# Shaping a helical minibinder for an Aeribacillus LHH domain-containing protein

Our starting design is a 76-residue minibinder that lays its second and third helices against a largely helical face of its target, an LHH domain-containing protein from Aeribacillus. Every structure here is computed, and the effect of each edit is inferred from those predictions, with nothing measured.

The target sequence: MIGKTGDEVDGKGTGKFSKYDVGLYKEIKGVPRLDAHHVGQKAIMKKFIRNYDPNNAPAILIPKAGHTRKGPRGIVLRSSKGIESVRQLLARDIMELRRVYPDIPNSQLRKLIELNKQLYPEMRRR

The starting binder: MKKKEKKKKFLKTLKKYEKLIKKDADKFSKKELQKTLNFLMDKYIQYDLDLNEDKEINSTFDKVHNLYEDKIKELQ

Co-folded model of the target and the binder:
């Protein structure tokens, strides 16, 4: 594997990503027909995480159709009202993902949670 | 509540819902099954559990999730 050969992306193995893969936004974005969706929501993560960098933040690849749909069938991004911790934000965002994409494997949702815990010490606070 | 107590309670909760789905799956609507999955995931997050350190909780959580998800798919 040569990590610098220009147009090739060698993330986790071959550099190819598929639906529901979890990783850092910058590393998994740009796959046709899929969006790299931030979990937790970046506008709110900025309020809880010191020096938050959305390019190096946890994300999951989801089909564009569910991400861009209007109304209750698509992802609904909400304000920070009622969110008092990063863990509350994460739980809300995971529930929203499951509502729109019920076929996401539990293991991928757990990877999102674990990646957030690895990156952000704030996840260990109330 | 301390981490050890949270682990014990979460495992007990997982086993309770495993028993319920194996015994009475047809009594629950799709919406009720989804609500259970969301409740379990919320507890996992709020308790700040480390599934890498507890293989029993990890395997039990996956098993329970799959049982509920399989029933939800049948109801579609």
């Amino acid at each position: 594997m040569i990590g610098k050969t220009g147009d090739e992306v060698d993330g986790k193995g071959t550099g190819k990503f598929s639906k529901y893969d979890v990783g850092l936004y910058k590393e998994i974005k740009g796959v046709p027909r899929l969006d790299a969706h931030h979990v937790g929501q970046k506008a709110i993560m900025k309020k809880f995480i010191r020096n938050y960098d959305p390019n190096n933040a946890p994300a999951i690849l989801i089909p564009k159709a569910g991400h861009t749909r209007k109304g209750p069938r698509g992802i609904v991004l909400r304000s920070s009202k009622g969110i008092e911790s990063v863990r509350q934000l994460l739980a809300r965002d995971i529930m929203e993902l499951r509502r729109v994409y019920p076929d996401i494997p539990n293991s991928q949702l757990r990877k999102l949670i674990e990646l957030n815990k690895q990156l952000y010490p704030e996840m260990r606070r109330r | 509540m301390k981490k050890k107590e949270k682990k014990k309670k979460f495992l007990k909760t997982l086993k309770k819902y495993e028993k319920l789905i194996k015994k009475d799956a047809d009594k629950f609507s799709k919406k009720e099954l989804q609500k259970t999955l969301n409740f379990l995931m919320d507890k996992y997050i709020q308790y700040d559990l480390d599934l890498n350190e507890d293989k029993e909780i990890n395997s039990t959580f996956d098993k329970v999730h799959n049982l509920y998800e399989d029933k939800i798919k049948e109801l579609q």

On the binder's second helix, Met41 and Ile45 rest on a nonpolar patch that includes the target's Leu90, Ala91, Leu109 and Ile113. Charged groups surround that patch: binder Asp48 pairs with target Lys117, and binder Asp62, on the third helix, pairs with target Arg110. Each candidate is made from the running best and compared with it.

## 1. p.Leu37Phe

We begin on the second helix, where binder Leu37 leans on target Arg98 and hydrogen-bonds to it through the backbone. The p.Leu37Phe edit compromises predicted affinity for the target.

The candidate has no reliable pose, so we cannot read its contacts. Perhaps a rigid ring fits less easily beside the arginine than leucine does. We keep the starting design.

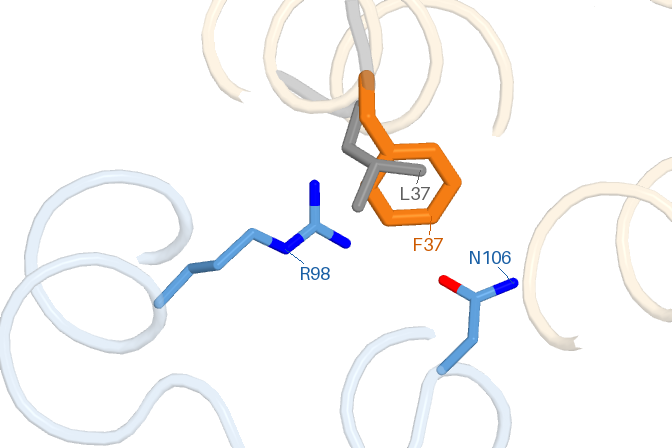
The p.Leu37Phe edit overlaid on the earlier pose near target Arg98 and Asn106, with the old side chain gray, the new one orange and target residues blue. Here and below, any dashes link polar atoms that lie close in one sampled model; only those that persist from model to model count as bonds in the text.

## 2. p.Gln46Glu + p.Asp48Gly

Let's talk about p.Gln46Glu + p.Asp48Gly. Binder Gln46 hydrogen-bonds to the backbone of target Arg87, while binder Asp48 forms the salt bridge with Lys117. Together, the edits badly hurt predicted binding.

The model cannot place this candidate with confidence. Glutamate lacks glutamine's hydrogen-bond donor, and glycine both removes a charge and tends to loosen a helix. Either could be responsible, and neither is kept.

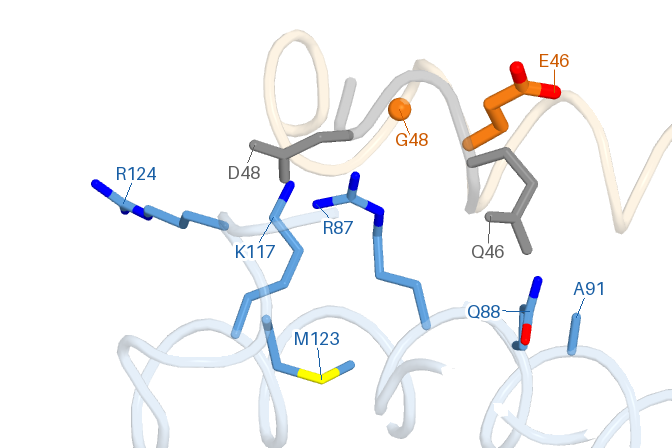
The p.Gln46Glu + p.Asp48Gly edits overlaid on the earlier pose, with target residues including Arg87 and Lys117.

## 3. p.Asn38Thr + p.Met41Leu

Binder Asn38 touches target Met95 and hydrogen-bonds to Arg98, and binder Met41 reaches Leu109 and Ile113. For p.Asn38Thr + p.Met41Leu, the model expects binding to fall.

Again the pose is uncertain. Both replacements are branched and have less reach, which might spoil the fit, but we cannot separate their effects. The starting design remains the running best.

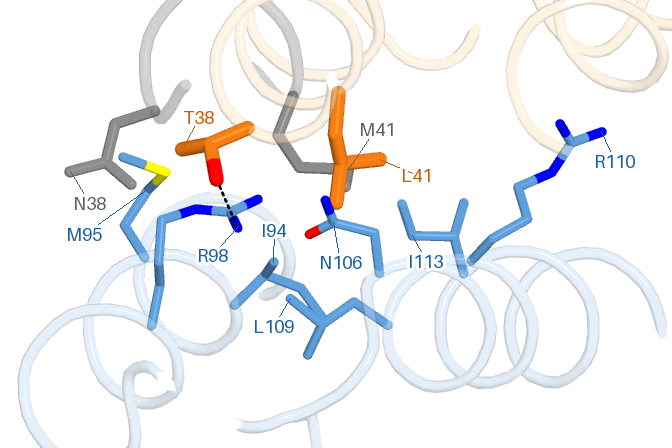
The p.Asn38Thr + p.Met41Leu edits among target residues including Met95, Arg98, Leu109 and Ile113.

## 4. p.Met41Val + p.Asp48Leu

Here we revisit binder Met41, which lies on target Leu109 and Ile113, and binder Asp48, the partner of Lys117. Once p.Met41Val + p.Asp48Leu is introduced, the modelled interaction strengthens greatly.

The binder shifts its pose. Val41 now sits on target Met95 and Arg98, while Leu48 covers Arg110 and Ile113 and hydrogen-bonds to Lys117 through its backbone. Binder Tyr44 gains a hydrogen bond to Arg110, Ile45 reaches Ile94, and Leu49 meets Arg87. In exchange, binder Asn38 gives up its bond to Arg98, Asp42 leaves Met95, and Tyr44 leaves Ile113.

A plausible reading is that this arrangement buries nonpolar surface better, including the carbon stems of the target's arginines. We cannot credit either edit alone, and both go into the new running best.

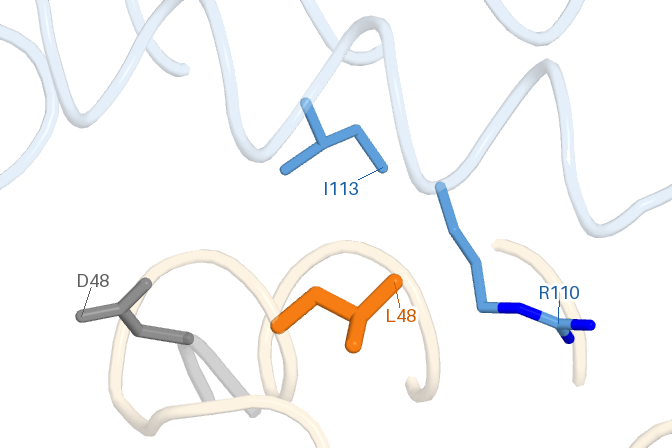
The p.Asp48Leu edit beside target Arg110 and Ile113, with the earlier binder overlaid on the candidate's pose.

## 5. p.Asp42Leu

In the shifted pose, binder Asp42, on the second helix, has no consistent partner on the target. For this binder, p.Asp42Leu is predicted to help binding.

Leu42 only grazes target Ala91 and Met95, so direct contact explains little. Removing a charge beside a nonpolar patch may help, as may leucine's greater preference for helices. We carry the edit forward.

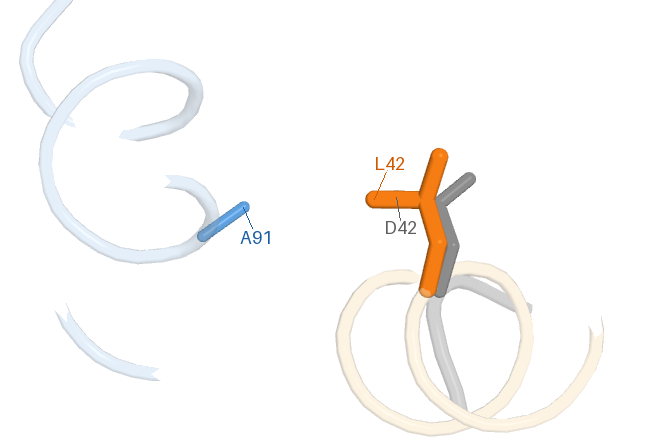
The p.Asp42Leu edit near target Ala91.

## 6. p.Asp62Phe

On the third helix, binder Asp62 hydrogen-bonds to target Asn106 and forms a salt bridge with Arg110. The p.Asp62Phe edit severely compromises predicted affinity.

Phe62 rests against Asn106 but can make neither polar bond. Binder Tyr44 also loses its hold on Arg110, and Val41 loses Arg98. The aspartate probably positions Arg110 for its other partners, so it stays.

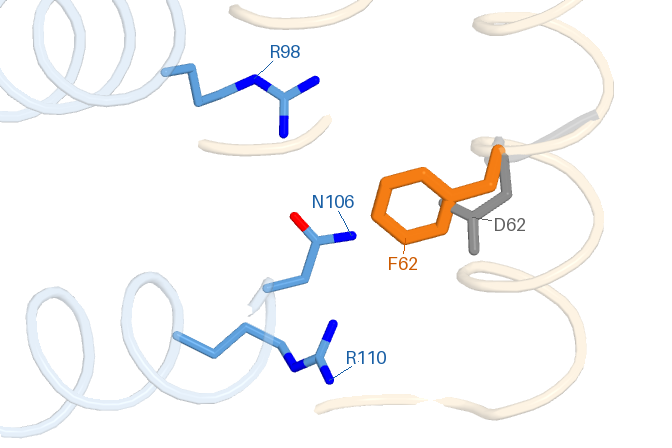
The p.Asp62Phe edit with target Arg98, Asn106 and Arg110, the earlier binder overlaid on the candidate's pose.

## 7. p.Glu53Lys + p.Glu69Lys

Now consider two charge reversals, p.Glu53Lys + p.Glu69Lys. Binder Glu53, in the loop after the second helix, touches target Arg110, and Glu69, on the third helix, pairs with Arg98. Together, the edits leave predicted binding about the same.

Lys53 finds no lasting contact. Lys69 sits near the like charge of Arg98, but it gains a salt bridge with target Asp103 and a hydrogen bond to the backbone of Pro102. Gains and losses may cancel, and we keep both glutamates.

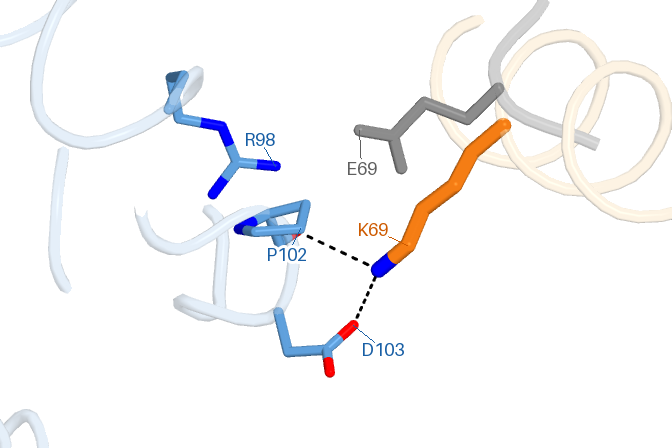
The p.Glu69Lys edit near target Arg98, Pro102 and Asp103.

## 8. p.Leu51Lys

Binder Leu51, in the same loop, hydrogen-bonds to target Lys117 through its backbone. For p.Leu51Lys, the model expects binding to hold.

Lys51 keeps that bond, while target Met95 trades contact with binder Ile45 for contact with Leu42. A backbone bond needs no particular side chain, which likely explains the tolerance. The running best is unchanged.

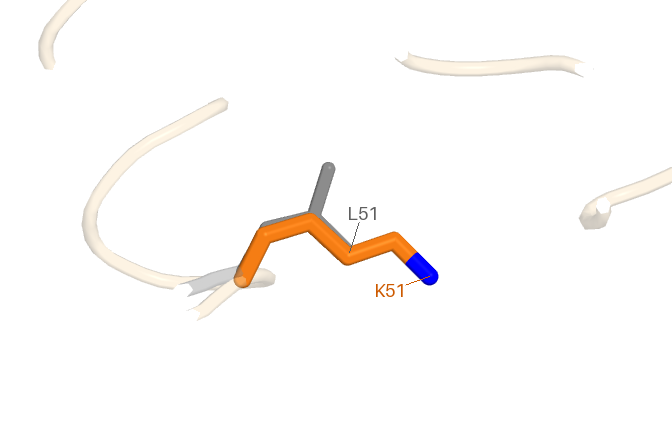
The p.Leu51Lys edit, with no target residue close enough to be drawn.

## 9. p.Ile45Val

Binder Ile45 sits in the middle of the nonpolar patch, against target Ala91, Ile94, Met95 and Ile113. Once p.Ile45Val is introduced, the modelled interaction weakens.

Val45 keeps Ala91, Ile94 and Ile113 but loses Met95, and binder Leu49 picks up Leu90. These small changes do not clearly explain the result. Valine may give up some packing while retaining the branch near the backbone that helices accommodate poorly. We do not take it forward.

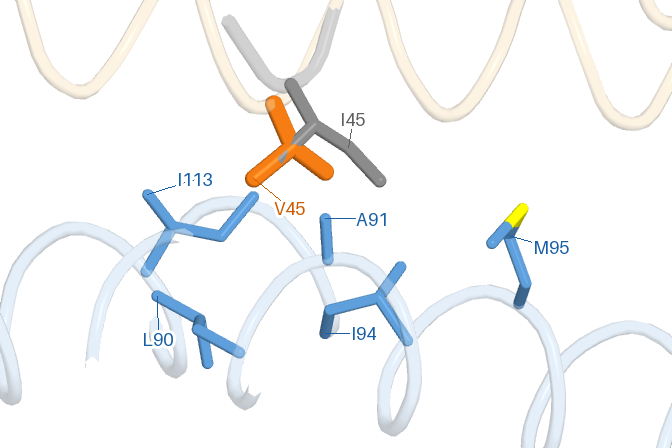
The p.Ile45Val edit among target Leu90, Ala91, Ile94, Met95 and Ile113.

## 10. p.Ile45Ala

We stay with binder Ile45 and its neighbors on the target, Ala91, Ile94, Met95 and Ile113. For this binder, p.Ile45Ala is predicted to help binding.

Ala45 touches only Ala91 and Ile94, but binder Val41 now reaches Ile94, and Leu42 settles onto Ala91 and Met95. Since valine fared worse, smaller is not automatically better. Alanine is unbranched and favors helices, and it may be small enough to let its neighbors close in. This candidate becomes the running best.

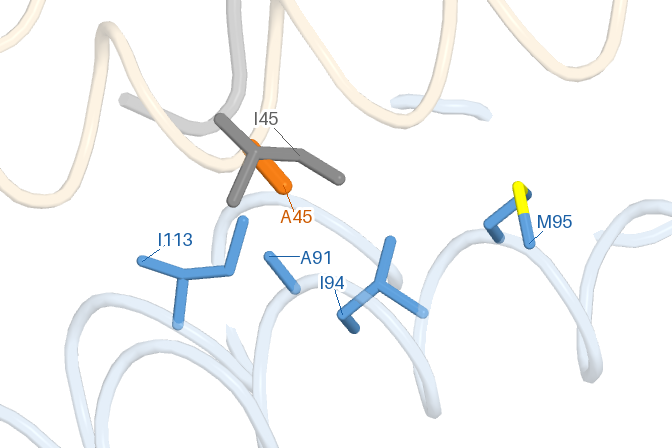
The p.Ile45Ala edit among target Ala91, Ile94, Met95 and Ile113.

## 11. p.Leu51Val

Back in the loop, binder Leu51 still makes its backbone bond to target Lys117. The p.Leu51Val edit spares predicted affinity.

Val51 merely brushes Lys117. Binder Glu53 swaps packing against Arg110 for a salt bridge with it, Leu48 leaves Arg110, and Glu69 leaves Pro102. The interface seems able to absorb these adjustments, and we retain leucine.

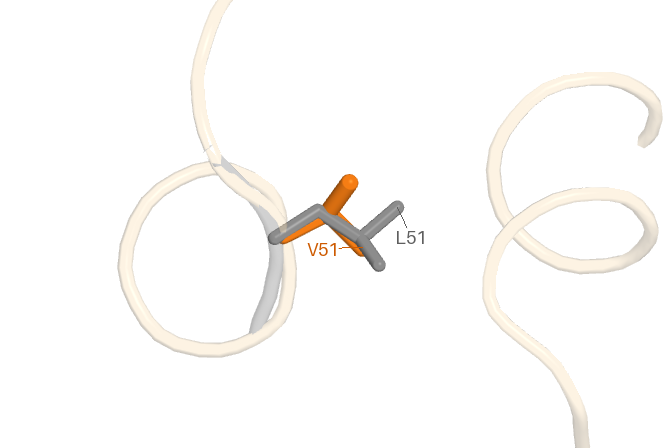
The p.Leu51Val edit, with no target residue near enough to show.

## 12. p.Val41Asn

Let's turn to p.Val41Asn. Binder Val41 now nestles against target Ile94, Met95 and Arg98. The edit hurts predicted binding.

Asn41 keeps only Arg98. Its polar amide is probably a poor match for the hydrocarbon and sulfur of Ile94 and Met95, so valine stays.

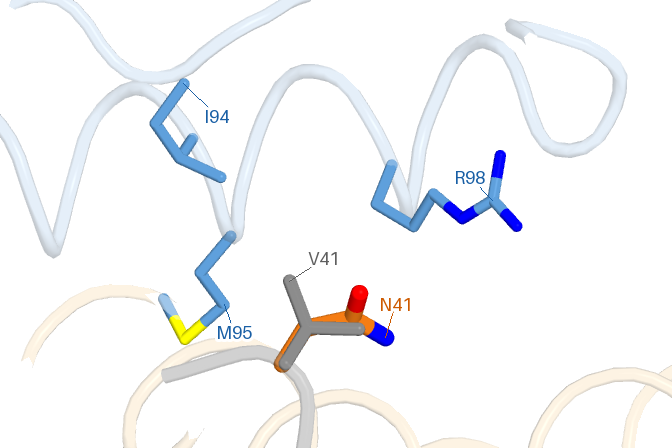
The p.Val41Asn edit beside target Ile94, Met95 and Arg98.

## 13. p.Leu49Glu

At the end of the second helix, binder Leu49 contacts target Arg87, Ile113, Lys117 and Met123, and its backbone hydrogen-bonds to Arg87. For p.Leu49Glu, the model expects binding to fall steeply.

No trustworthy pose emerges. With arginine and lysine nearby, an acid might look attractive, but leucine appears to fill a pocket lined by their carbon stems and by nonpolar residues. Burying a charge there would be costly. We keep Leu49.

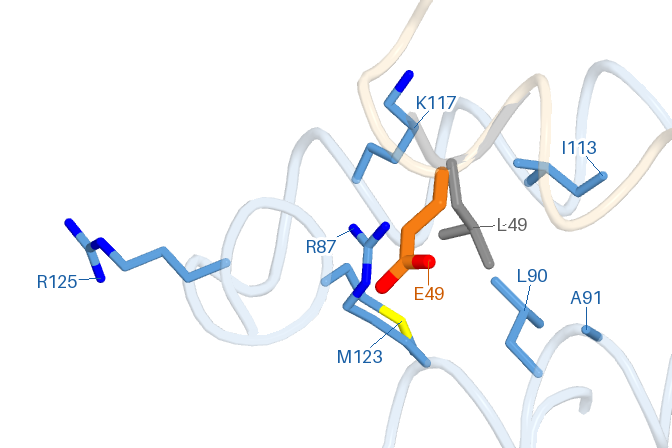
The p.Leu49Glu edit overlaid on the earlier pose, with target residues including Arg87, Ile113, Lys117 and Met123.

## 14. p.Glu53Asp

Binder Glu53 lies against target Arg110 from the loop. Once p.Glu53Asp is introduced, the modelled interaction persists essentially unaltered.

The shorter Asp53 hardly reaches the arginine. As the earlier lysine candidate also suggests, this contact probably contributes little. The running best keeps its glutamate.

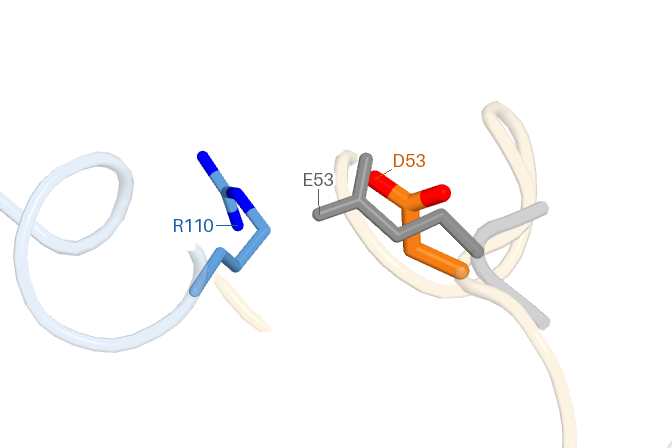
The p.Glu53Asp edit near target Arg110.

## 15. p.Phe61Gln

On the third helix, binder Phe61 rests on target Asn106. For this binder, p.Phe61Gln is predicted to hinder binding.

Gln61 makes only glancing contact with Asn106. Farther along, binder Glu69 loses Pro102, and Lys73 loses its salt bridge with target Asp103. The ring may help seat the whole helix, so we leave it in place.

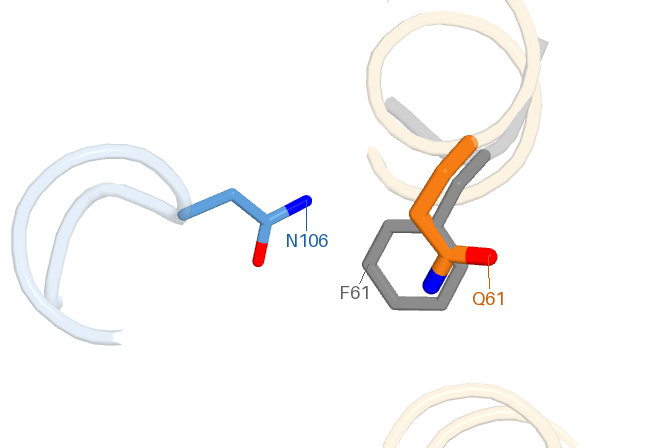
The p.Phe61Gln edit beside target Asn106.

## 16. p.Leu51Met

We return to binder Leu51, whose link to the target is its backbone bond to Lys117. The p.Leu51Met edit leaves predicted affinity about where it was.

Met51 preserves the bond. With lysine, valine and methionine all tolerated, this side chain appears to matter little to the interface. The running best stands.

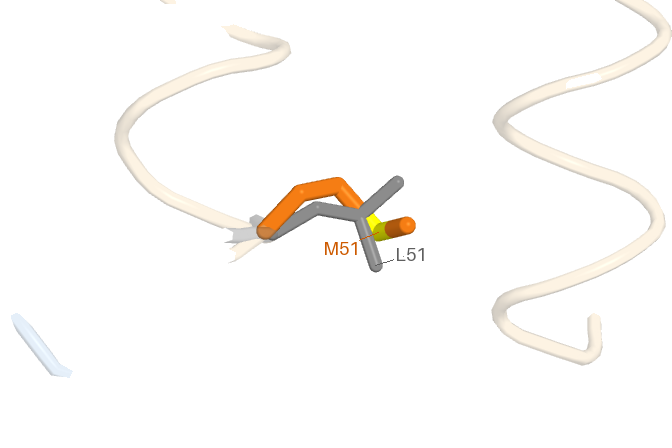
The p.Leu51Met edit, with no target residue within drawing range.

## 17. p.Asn58Tyr

Let's talk about p.Asn58Tyr. Binder Asn58, on the third helix, lies against target Arg110. The edit hurts predicted binding.

Tyr58 still touches Arg110, but binder Glu53 no longer does. That loss is a weak explanation, since it was tolerated before. The large ring may instead crowd the arginine's other partners. We keep asparagine.

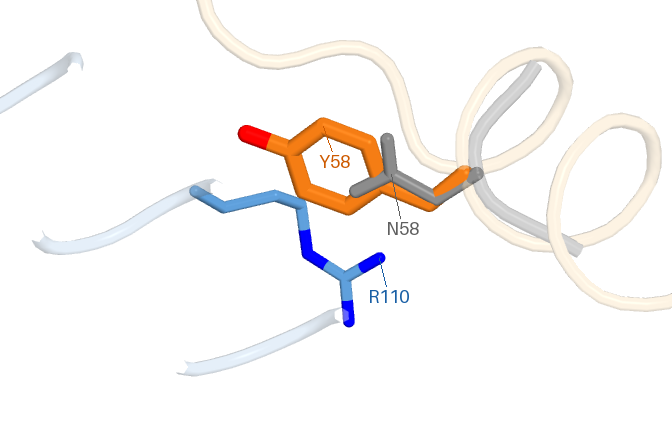
The p.Asn58Tyr edit beside target Arg110.

## What the predictions favor

The overall best is candidate 10, carrying p.Met41Val + p.Asp42Leu + p.Ile45Ala + p.Asp48Leu. Its predicted binding is far better than that of the starting design, and its interface is modelled with confidence.

Its sequence: MKKKEKKKKFLKTLKKYEKLIKKDADKFSKKELQKTLNFLVLKYAQYLLDLNEDKEINSTFDKVHNLYEDKIKELQ

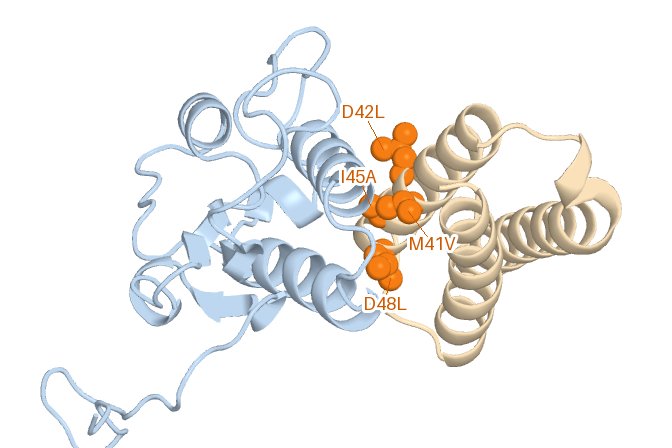
The whole final complex, with the target pale blue, the binder pale orange and the side chains that differ from the start as orange spheres.

So what does this target want? The predictions favor a nonpolar face on the binder's second helix. Val41, Leu42 and a small Ala45 fit against target Ala91, Ile94 and Met95. Leu48, whose benefit is seen only together with Val41, covers Arg110 and Ile113, and Leu49 fills the pocket between Arg87, Ile113, Lys117 and Met123.

Beside that face, they favor specific polar partners for target Arg110, namely binder Tyr44 and Asp62, with a compact Asn58 nearby and the ring of Phe61 against target Asn106. Binder positions 51 and 53 appear forgiving, and position 69 accepts lysine, at least alongside Lys53.

The choices to avoid are asparagine at binder position 41, valine at 45, an acid at 49, glutamine at 61, and aromatic rings at 37, 58 or 62. Although this surface is rich in positive charge, the predictions favor an acid where it makes a well-placed pair, as Asp62 does, and close nonpolar packing across the center.